# Tuning a nanobody against a dodder protein

The target is a reverse transcriptase zinc-binding domain-containing protein from Cuscuta epithymum, possibly just one domain of it: MDRACTFCYTHIETVAHLFFQCPNTGKIWNEICLWLGVKQHITTLAAAVKCFKKFYAGARIKSKAVRIAMCCTVHTIWKARNKLVFEKKATPSNEIFLQIKLLTYKVLYSLYPPDFITF

The starting binder is a nanobody of 113 residues: EVQLVESGGGVVQPGGSLRLSCVASRINFDLSIMAWYRQTPGNQRDWLATIDEDGGTKYADSVKGRFTVSRDNAKNTVYLQMNSLRPEDTALYYCRDLLNNYWGQGTLVTVSS

Here is the predicted structure of the unmutated complex.
Amino acid sequence: MDRACTFCYTHIETVAHLFFQCPNTGKIWNEICLWLGVKQHITTLAAAVKCFKKFYAGARIKSKAVRIAMCCTVHTIWKARNKLVFEKKATPSNEIFLQIKLLTYKVLYSLYPPDFITF
Amino acid sequence: EVQLVESGGGVVQPGGSLRLSCVASRINFDLSIMAWYRQTPGNQRDWLATIDEDGGTKYADSVKGRFTVSRDNAKNTVYLQMNSLRPEDTALYYCRDLLNNYWGQGTLVTVSS
């Protein structure tokens, strides 16, 4: 049984739509990319993987931060979707962005002293 | 704009204790990662401790076991409990909001015999 996207109500919930193509989640991706200085347009999982392999594959802190942030984005969108579906509590988009940023920094600070993180 | 105000600094004898406070405003404090630093004249600020939004903590080796960072989200306040103080702990102590990269003004701690 197909479910409408909980965030927009105008498309069927698919992995591609929910995480990348929904106007609500696309806005979040744009904010994440601005924050990290990622110039590439990410609208699918394949595009994300290709971008990471081509531009952010290395061991530099920024490359790791970009990859970590993208994983945190997917995770946080899923949690926000579940909270809305099962708890009927909407998470404002600015709070979703803050949660992604928070989780990204928590992972980075587990790996590096704070002063090594430069963005 | 985030504002961070440290307090609780002062003069204390070696072996003594002191508790610093940092009150944050204009911040979603529940979703913050807060840190303490210190600075001696002519040197860069040294990281001491971090506390995440869930209360998880991490410490620099130089202060582990002597300093404890804690938070009270109801008061938008982060604390640094400093025990077994030594003359080399004399410094200007700062709190920092790691997500927004804002610093407080600092509070001076002097440990002298």

The site is a largely helical surface of the target, where hydrophobic L98, L102, Y105, Y109 and P114 lie among charged E95, K101, K106 and D115. The nanobody meets it with all three CDR loops and part of its framework. Numbering runs sequentially along each chain, without an antibody scheme, and both chains have an L98.

All structures and binding effects here are computed rather than measured, so they may be mistaken. Every swap is made in the binder, and each variant is compared with the template, the best design up to that point.

## 1. What does L31→F/R96→L do across CDR1 and CDR3?

Result: Predicted binding is greatly reduced, and the variant has no reliable placement on the target. Binder L31 rests against target E95 and L98, while binder R96 forms a salt bridge with target D115. Phenylalanine may fit poorly, and leucine cannot pair with an acid, but the two effects cannot be separated.

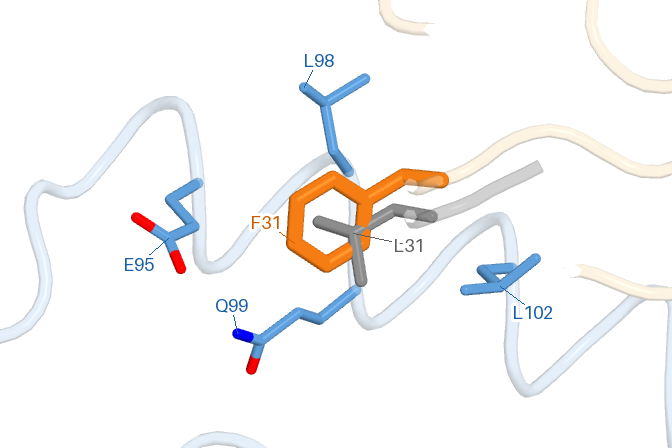
L31→F near target E95, L98, Q99 and L102, with the old side chain gray, the new one orange and target residues blue. Throughout, dashed lines are the polar contacts of just the one model drawn; the text counts only contacts that most of the models share.

## 2. How does tryptophan fare in CDR3, with L98→W?

Result: The swap is predicted to be very damaging. Binder L98 nestles against target Y109 and P114, whereas the tryptophan variant finds no convincing orientation. Both side chains are hydrophobic, so size or shape is the likely problem.

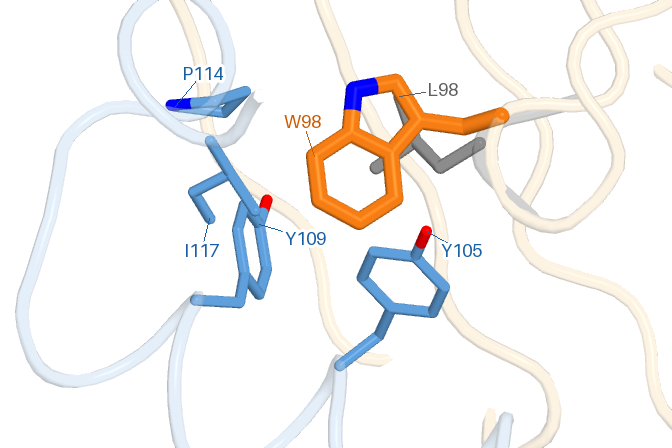
L98→W beside target Y105, Y109, P114 and I117.

## 3. What follows from L31→H/K58→E/L98→D, one swap in each CDR?

Result: The modelled interaction gets much weaker, leaving the binding mode uncertain. Two leucines that touch hydrophobic target side chains become polar or charged. Binder K58 also donates a hydrogen bond to the backbone of target Y109, which glutamate normally cannot do. Any of these losses could matter.

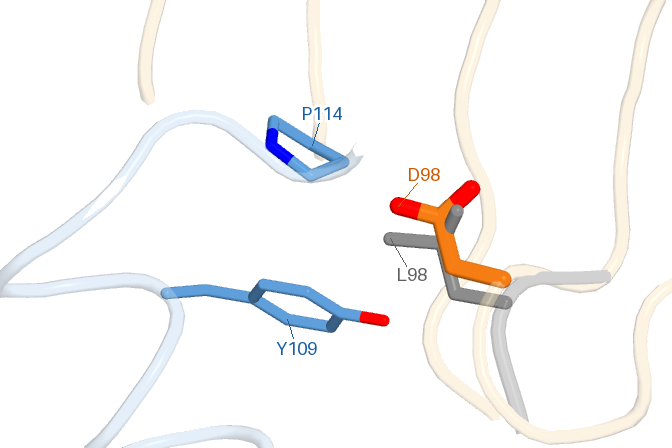
L98→D near target Y109 and P114, with the variant laid onto the template's pose.

## 4. What happens with L99→W, the next position along CDR3?

Result: This variant is predicted to bind far more weakly and has no dependable docked structure. Binder L99 lies against target L102 and Y105, and its backbone hydrogen-bonds to target K101. With the loop this close to the helix, there is probably too little room for tryptophan.

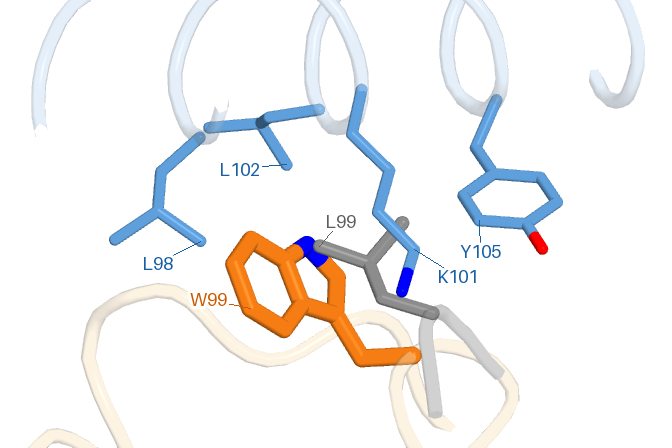
L99→W among target L98, K101, L102 and Y105.

## 5. How does I33→N, an amide in CDR1, compare?

Result: Predicted binding falls sharply, and no clear arrangement of the complex emerges. Binder I33 touches target L102, Y105 and Y109 at once. Asparagine is similar in size but polar, which suggests that this patch needs a hydrophobic partner.

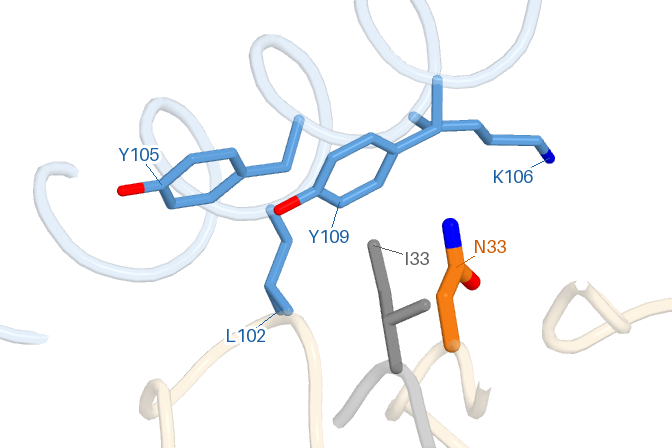
I33→N facing target L102, Y105, K106 and Y109.

## 6. What does the neighboring CDR1 swap S32→I bring?

Result: The modelled interaction gets weaker, and the binder's placement becomes doubtful. Binder S32 makes no lasting contact with the target, so contacts do not explain this. A larger, branched side chain might disturb the loop that presents L31 and I33.

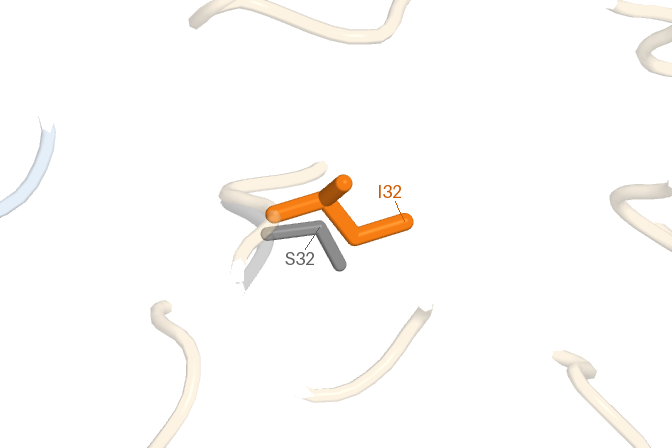
S32→I, with no target residue close enough to be drawn.

## 7. What is the effect of N28→L, earlier in CDR1?

Result: The variant is predicted to bind more tightly and becomes the template. Binder N28 touches only target L98, while leucine keeps that contact and also reaches target E95. It plausibly offers a better nonpolar surface for the target's leucine and the carbon stem of the glutamate.

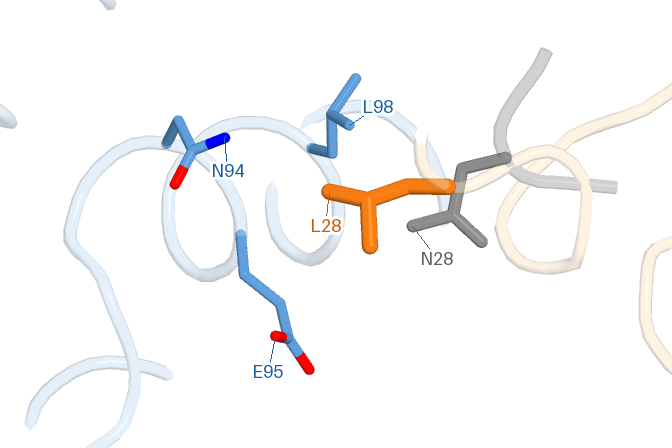
N28→L alongside target N94, E95 and L98.

## 8. How does a ring fare next door, with I27→Y?

Result: Predicted binding is essentially unchanged, so the template stays. Binder I27 only grazes target N94, and tyrosine merely brushes target N94 and L98. The position seems too peripheral for the ring to contribute much.

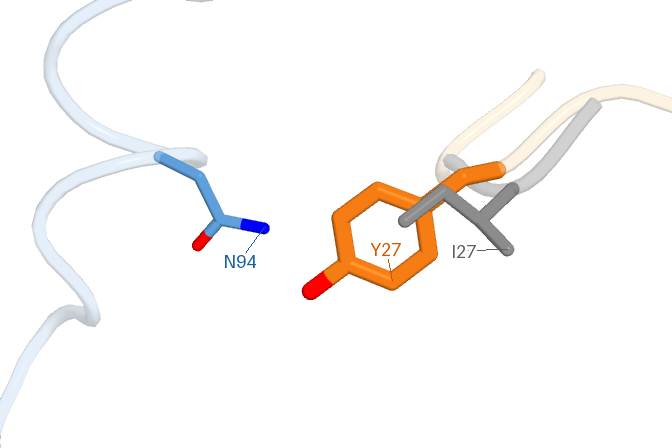
I27→Y near target N94.

## 9. What comes of L28→N/E53→D in CDR1 and CDR2?

Result: The pair is predicted to be tolerated, with no gain to carry forward. Binder N28 gives up target E95, although binder L31 picks up target L98. The shorter D53 no longer lies along target K106 but keeps the salt bridge to it and the contact with target L102. Since L28 helped earlier, some compensation is possible, but neither swap is isolated here.

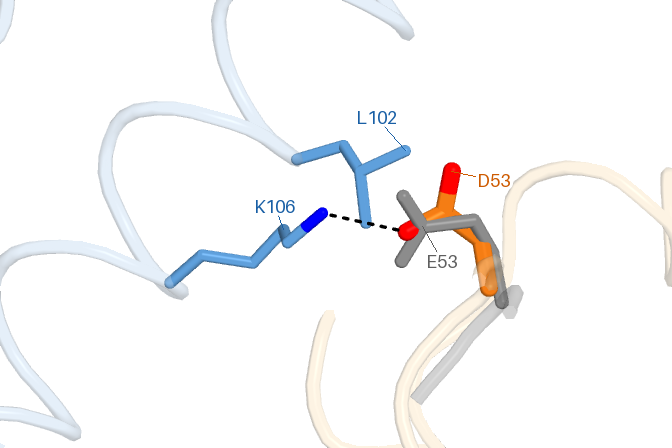
E53→D beside target L102 and K106.

## 10. What does I27→M/L31→Y/L98→D do to CDR1 and CDR3?

Result: Predicted binding is heavily reduced, with no trustworthy model of the complex. In this template, binder I27 skims target N94, L31 touches target E95, and binder L98 touches target Y109. As in variant 3, a ring at 31 accompanies an acid at 98, and either could suit its surroundings poorly.

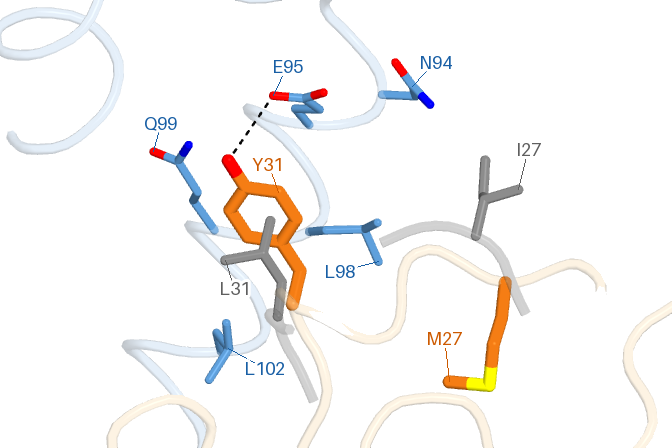
L31→Y and I27→M near target N94, E95, L98, Q99 and L102.

## 11. How does proline fare in CDR2, with D54→P?

Result: The swap is predicted to be severely damaging, and the binder no longer settles into a definite position. Binder D54 forms a salt bridge with target K106. Proline removes the charge and also constrains the backbone, so the cause could be the lost bridge, a distorted loop or both.

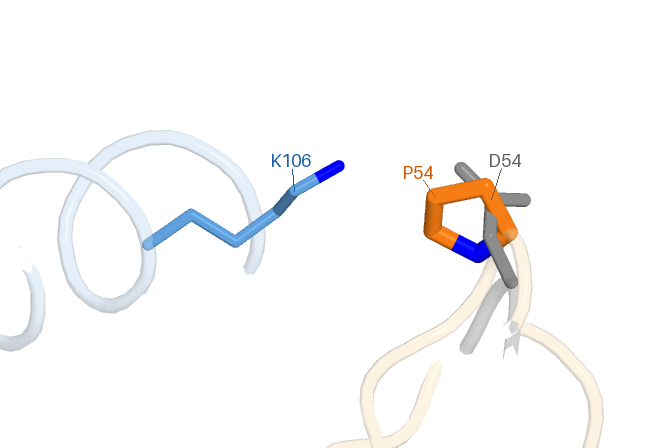
D54→P next to target K106.

## 12. What happens with valine in CDR3, L99→V?

Result: Predicted binding is improved, and V99 enters the template. Like leucine, valine touches target K101, L102 and Y105, though the backbone hydrogen bond to K101 drops out here. Binder L31 shifts from target E95 to target L98. Together with the tryptophan result, this suggests a snug space suited to a compact hydrophobic side chain.

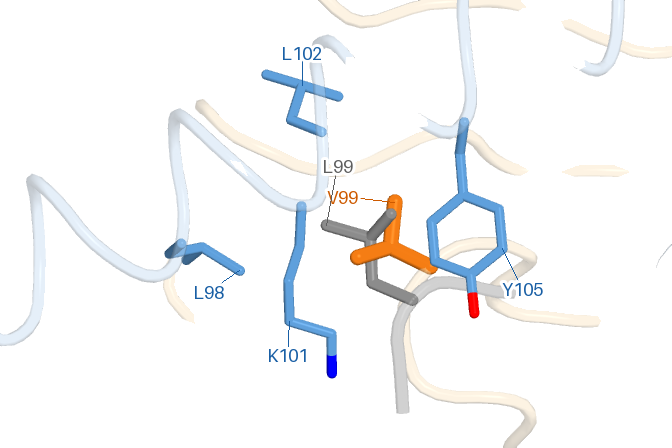
L99→V among target L98, K101, L102 and Y105.

## 13. What do the aromatics of I33→F/K58→W bring to CDR1 and CDR2?

Result: The modelled interaction gets stronger, and both swaps are carried forward. Binder F33 covers the same target residues as isoleucine: L102, Y105, K106 and Y109. Binder W58 trades lysine's hydrogen bond to the backbone of target Y109 for contact with Y109 and P114.

Nearby, binder T50 now touches and hydrogen-bonds to target Y109, and binder W47 reaches target D115. Meanwhile binder L28, D52 and L98 lose their packing against target L98, K106 and Y109, respectively. Better enclosure of Y109 may explain the gain, but the credit belongs to the pair.

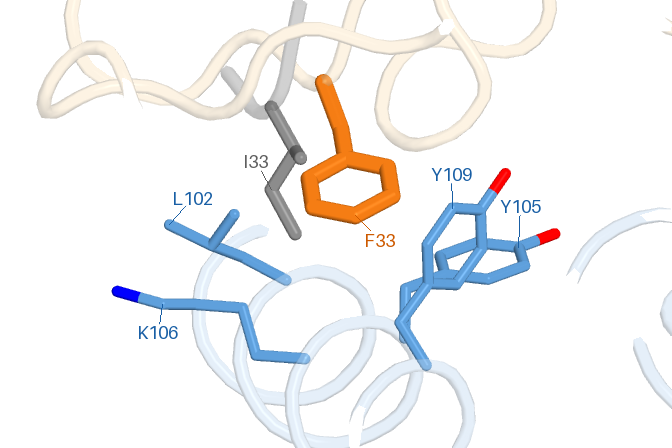
I33→F facing target L102, Y105, K106 and Y109.

## 14. What is the effect of E53→N, an amide in CDR2?

Result: The swap is predicted to be tolerated without benefit, so E53 stays. Binder N53 still touches target L102 and replaces the salt bridge to target K106 with a hydrogen bond. It no longer rests along that lysine, but binder D52 now does. With D52 and D54 nearby, a charge at 53 appears dispensable.

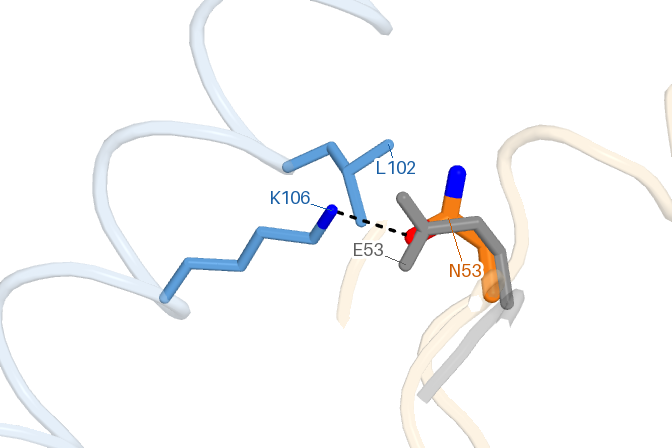
E53→N beside target L102 and K106.

## 15. How does F33→Y/L98→I, a hydroxyl in CDR1 and an isomer in CDR3, compare?

Result: This variant is predicted to bind much more weakly. Binder Y33 keeps all of phenylalanine's partners. Binder I98 still touches target Y105 but lacks the backbone hydrogen bond to target K101 that leucine makes in this template.

Contacts also lapse between binder L31 and target Q99, and between binder V99 and target L98, while binder E53 stops lying along target K106. The hydroxyl or the altered branching may unsettle a close fit, though which is unclear.

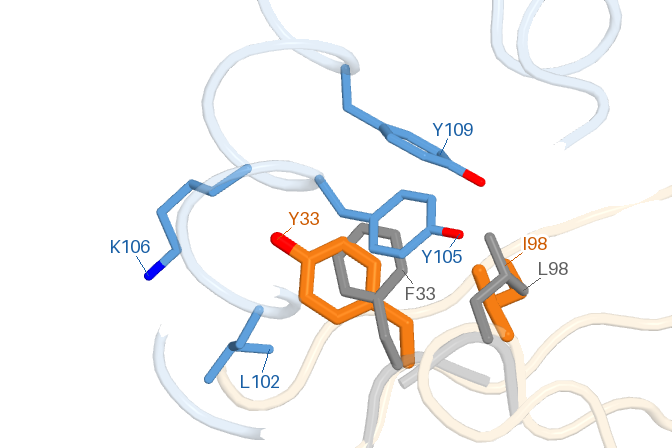
F33→Y and L98→I with target L102, Y105, K106 and Y109.

## 16. What follows from L31→V/F33→M/E53→G in CDR1 and CDR2?

Result: Predicted binding is reduced. Binder V31 gives up target L98 and Q99 and only skims target L102. Binder M33 keeps target L102, Y105 and Y109 but loses K106, and G53 has no lasting contact.

Binder R96 gains a hydrogen bond to the backbone of target F119, and binder L98 regains target Y109. These apparently fail to offset the reduced coverage from three smaller side chains.

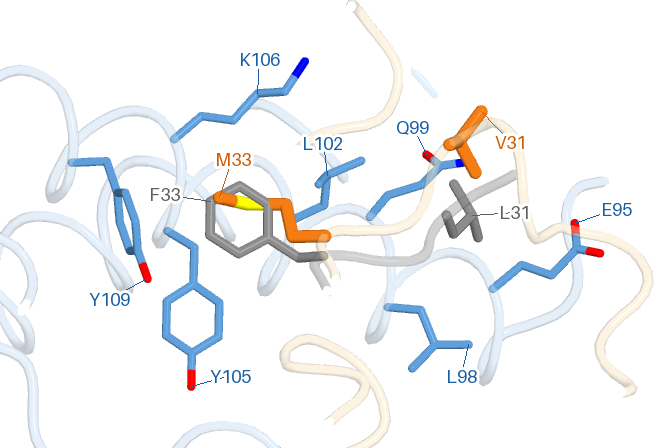
F33→M and L31→V near target E95, L98, Q99, L102, Y105, K106 and Y109.

## 17. What does L28→N do on its own in CDR1?

Result: The modelled interaction gets weaker. Binder L28 leans on target E95, whereas asparagine makes no stable contact. Binder L31 takes up E95 and binder L98 reaches target Y109, seemingly without making up the difference. This agrees with variant 7, where leucine also did better than asparagine.

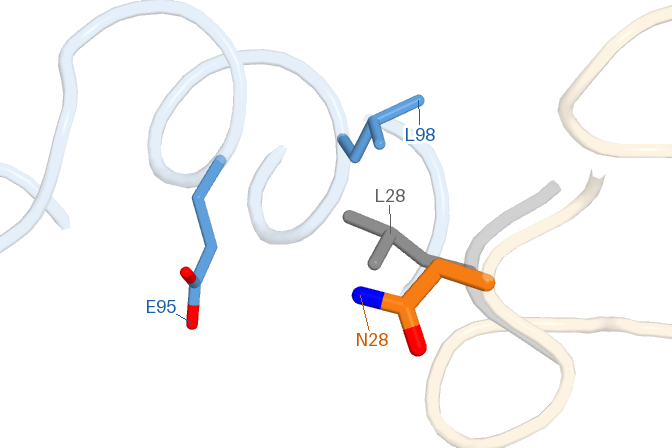
L28→N near target E95 and L98.

## 18. How does L31→N fare further along CDR1?

Result: Predicted binding is greatly reduced. Binder L31 sits against target L98 and Q99, while asparagine only brushes target L102. Binder V99 also loses target L98, although binder L98 gains target Y109. This single swap suggests that a hydrophobic side chain at 31 helps seat the binder on the helix.

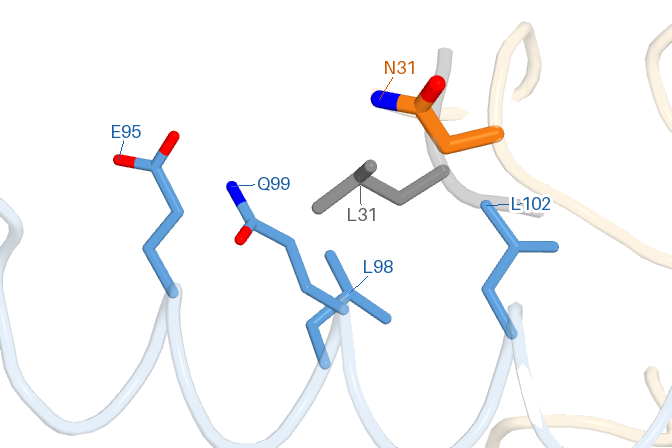
L31→N near target E95, L98, Q99 and L102.

## 19. What comes of L28→N/G56→S/N100→H, spread over the three CDRs?

Result: The variant is predicted to bind more tightly, and all three swaps are kept. Binder N28 only grazes target E95, and position 56 makes no sustained contact as glycine or serine. Binder H100 rests against target L98, which asparagine hardly reached, and binder D52 gains a salt bridge to target K106.

Because L28→N alone was unfavorable, the gain probably comes from the other swaps. The histidine ring is a plausible contributor, but an indirect effect of S56 on CDR2 cannot be excluded.

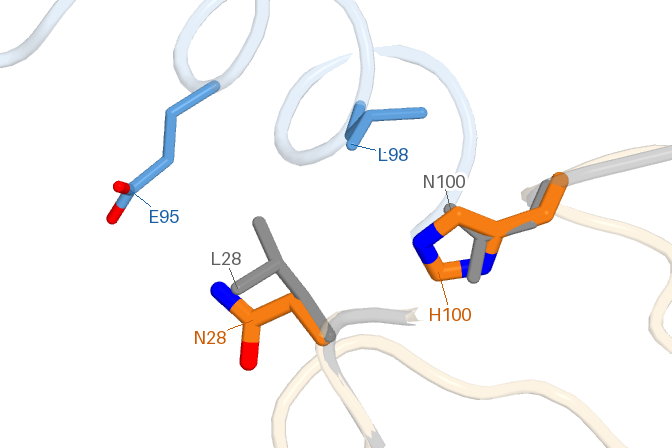
L28→N and N100→H near target E95 and L98.

## The resulting design

Variant 19 is the best design overall: EVQLVESGGGVVQPGGSLRLSCVASRINFDLSFMAWYRQTPGNQRDWLATIDEDGSTWYADSVKGRFTVSRDNAKNTVYLQMNSLRPEDTALYYCRDLVHNYWGQGTLVTVSS

It differs from the start by I33→F/G56→S/K58→W/L99→V/N100→H, with position 28 back at asparagine. Its predicted binding is greatly improved, and its interface is modelled with confidence.

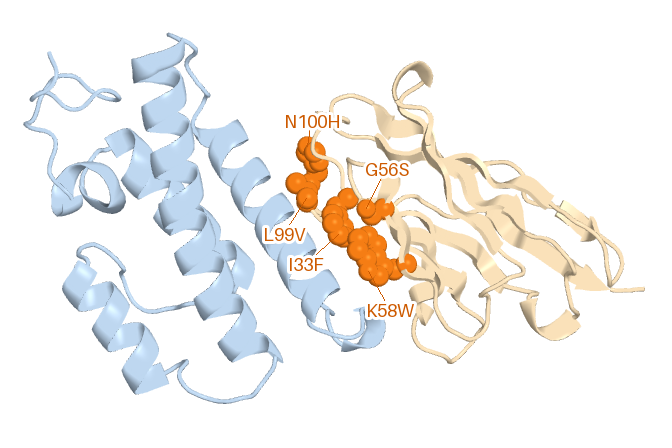
The whole final complex, with the target pale blue, the binder pale orange and side chains that differ from the start as orange spheres.

## What this target wants from a binder

The predictions favor closely fitted hydrophobic cover for target L98, L102, Y105 and Y109. On the binder, that means leucine at 31 against target L98 and Q99, leucine at 98 against Y105, and compact valine at 99, whose backbone hydrogen-bonds to K101 in the final model. Binder F33 and W58 are favored as a pair, flanking target Y109 alongside T50, while W47 covers target P114 and D115.

Around target K106, the predictions favor the binder's acidic D52, E53 and D54, though a neutral amide is tolerated at 53. At the edge, leucine is preferred to asparagine at binder position 28 when changed alone, and H100 with S56 appears to make up for its absence.

The swaps predicted to be damaging on their own are tryptophan at binder position 98 or 99, asparagine at 31 or 33, isoleucine at 32 and proline at 54. Rings at 31, aspartate at 98 and the F33→Y/L98→I pair also warrant caution, although they appear only in combinations.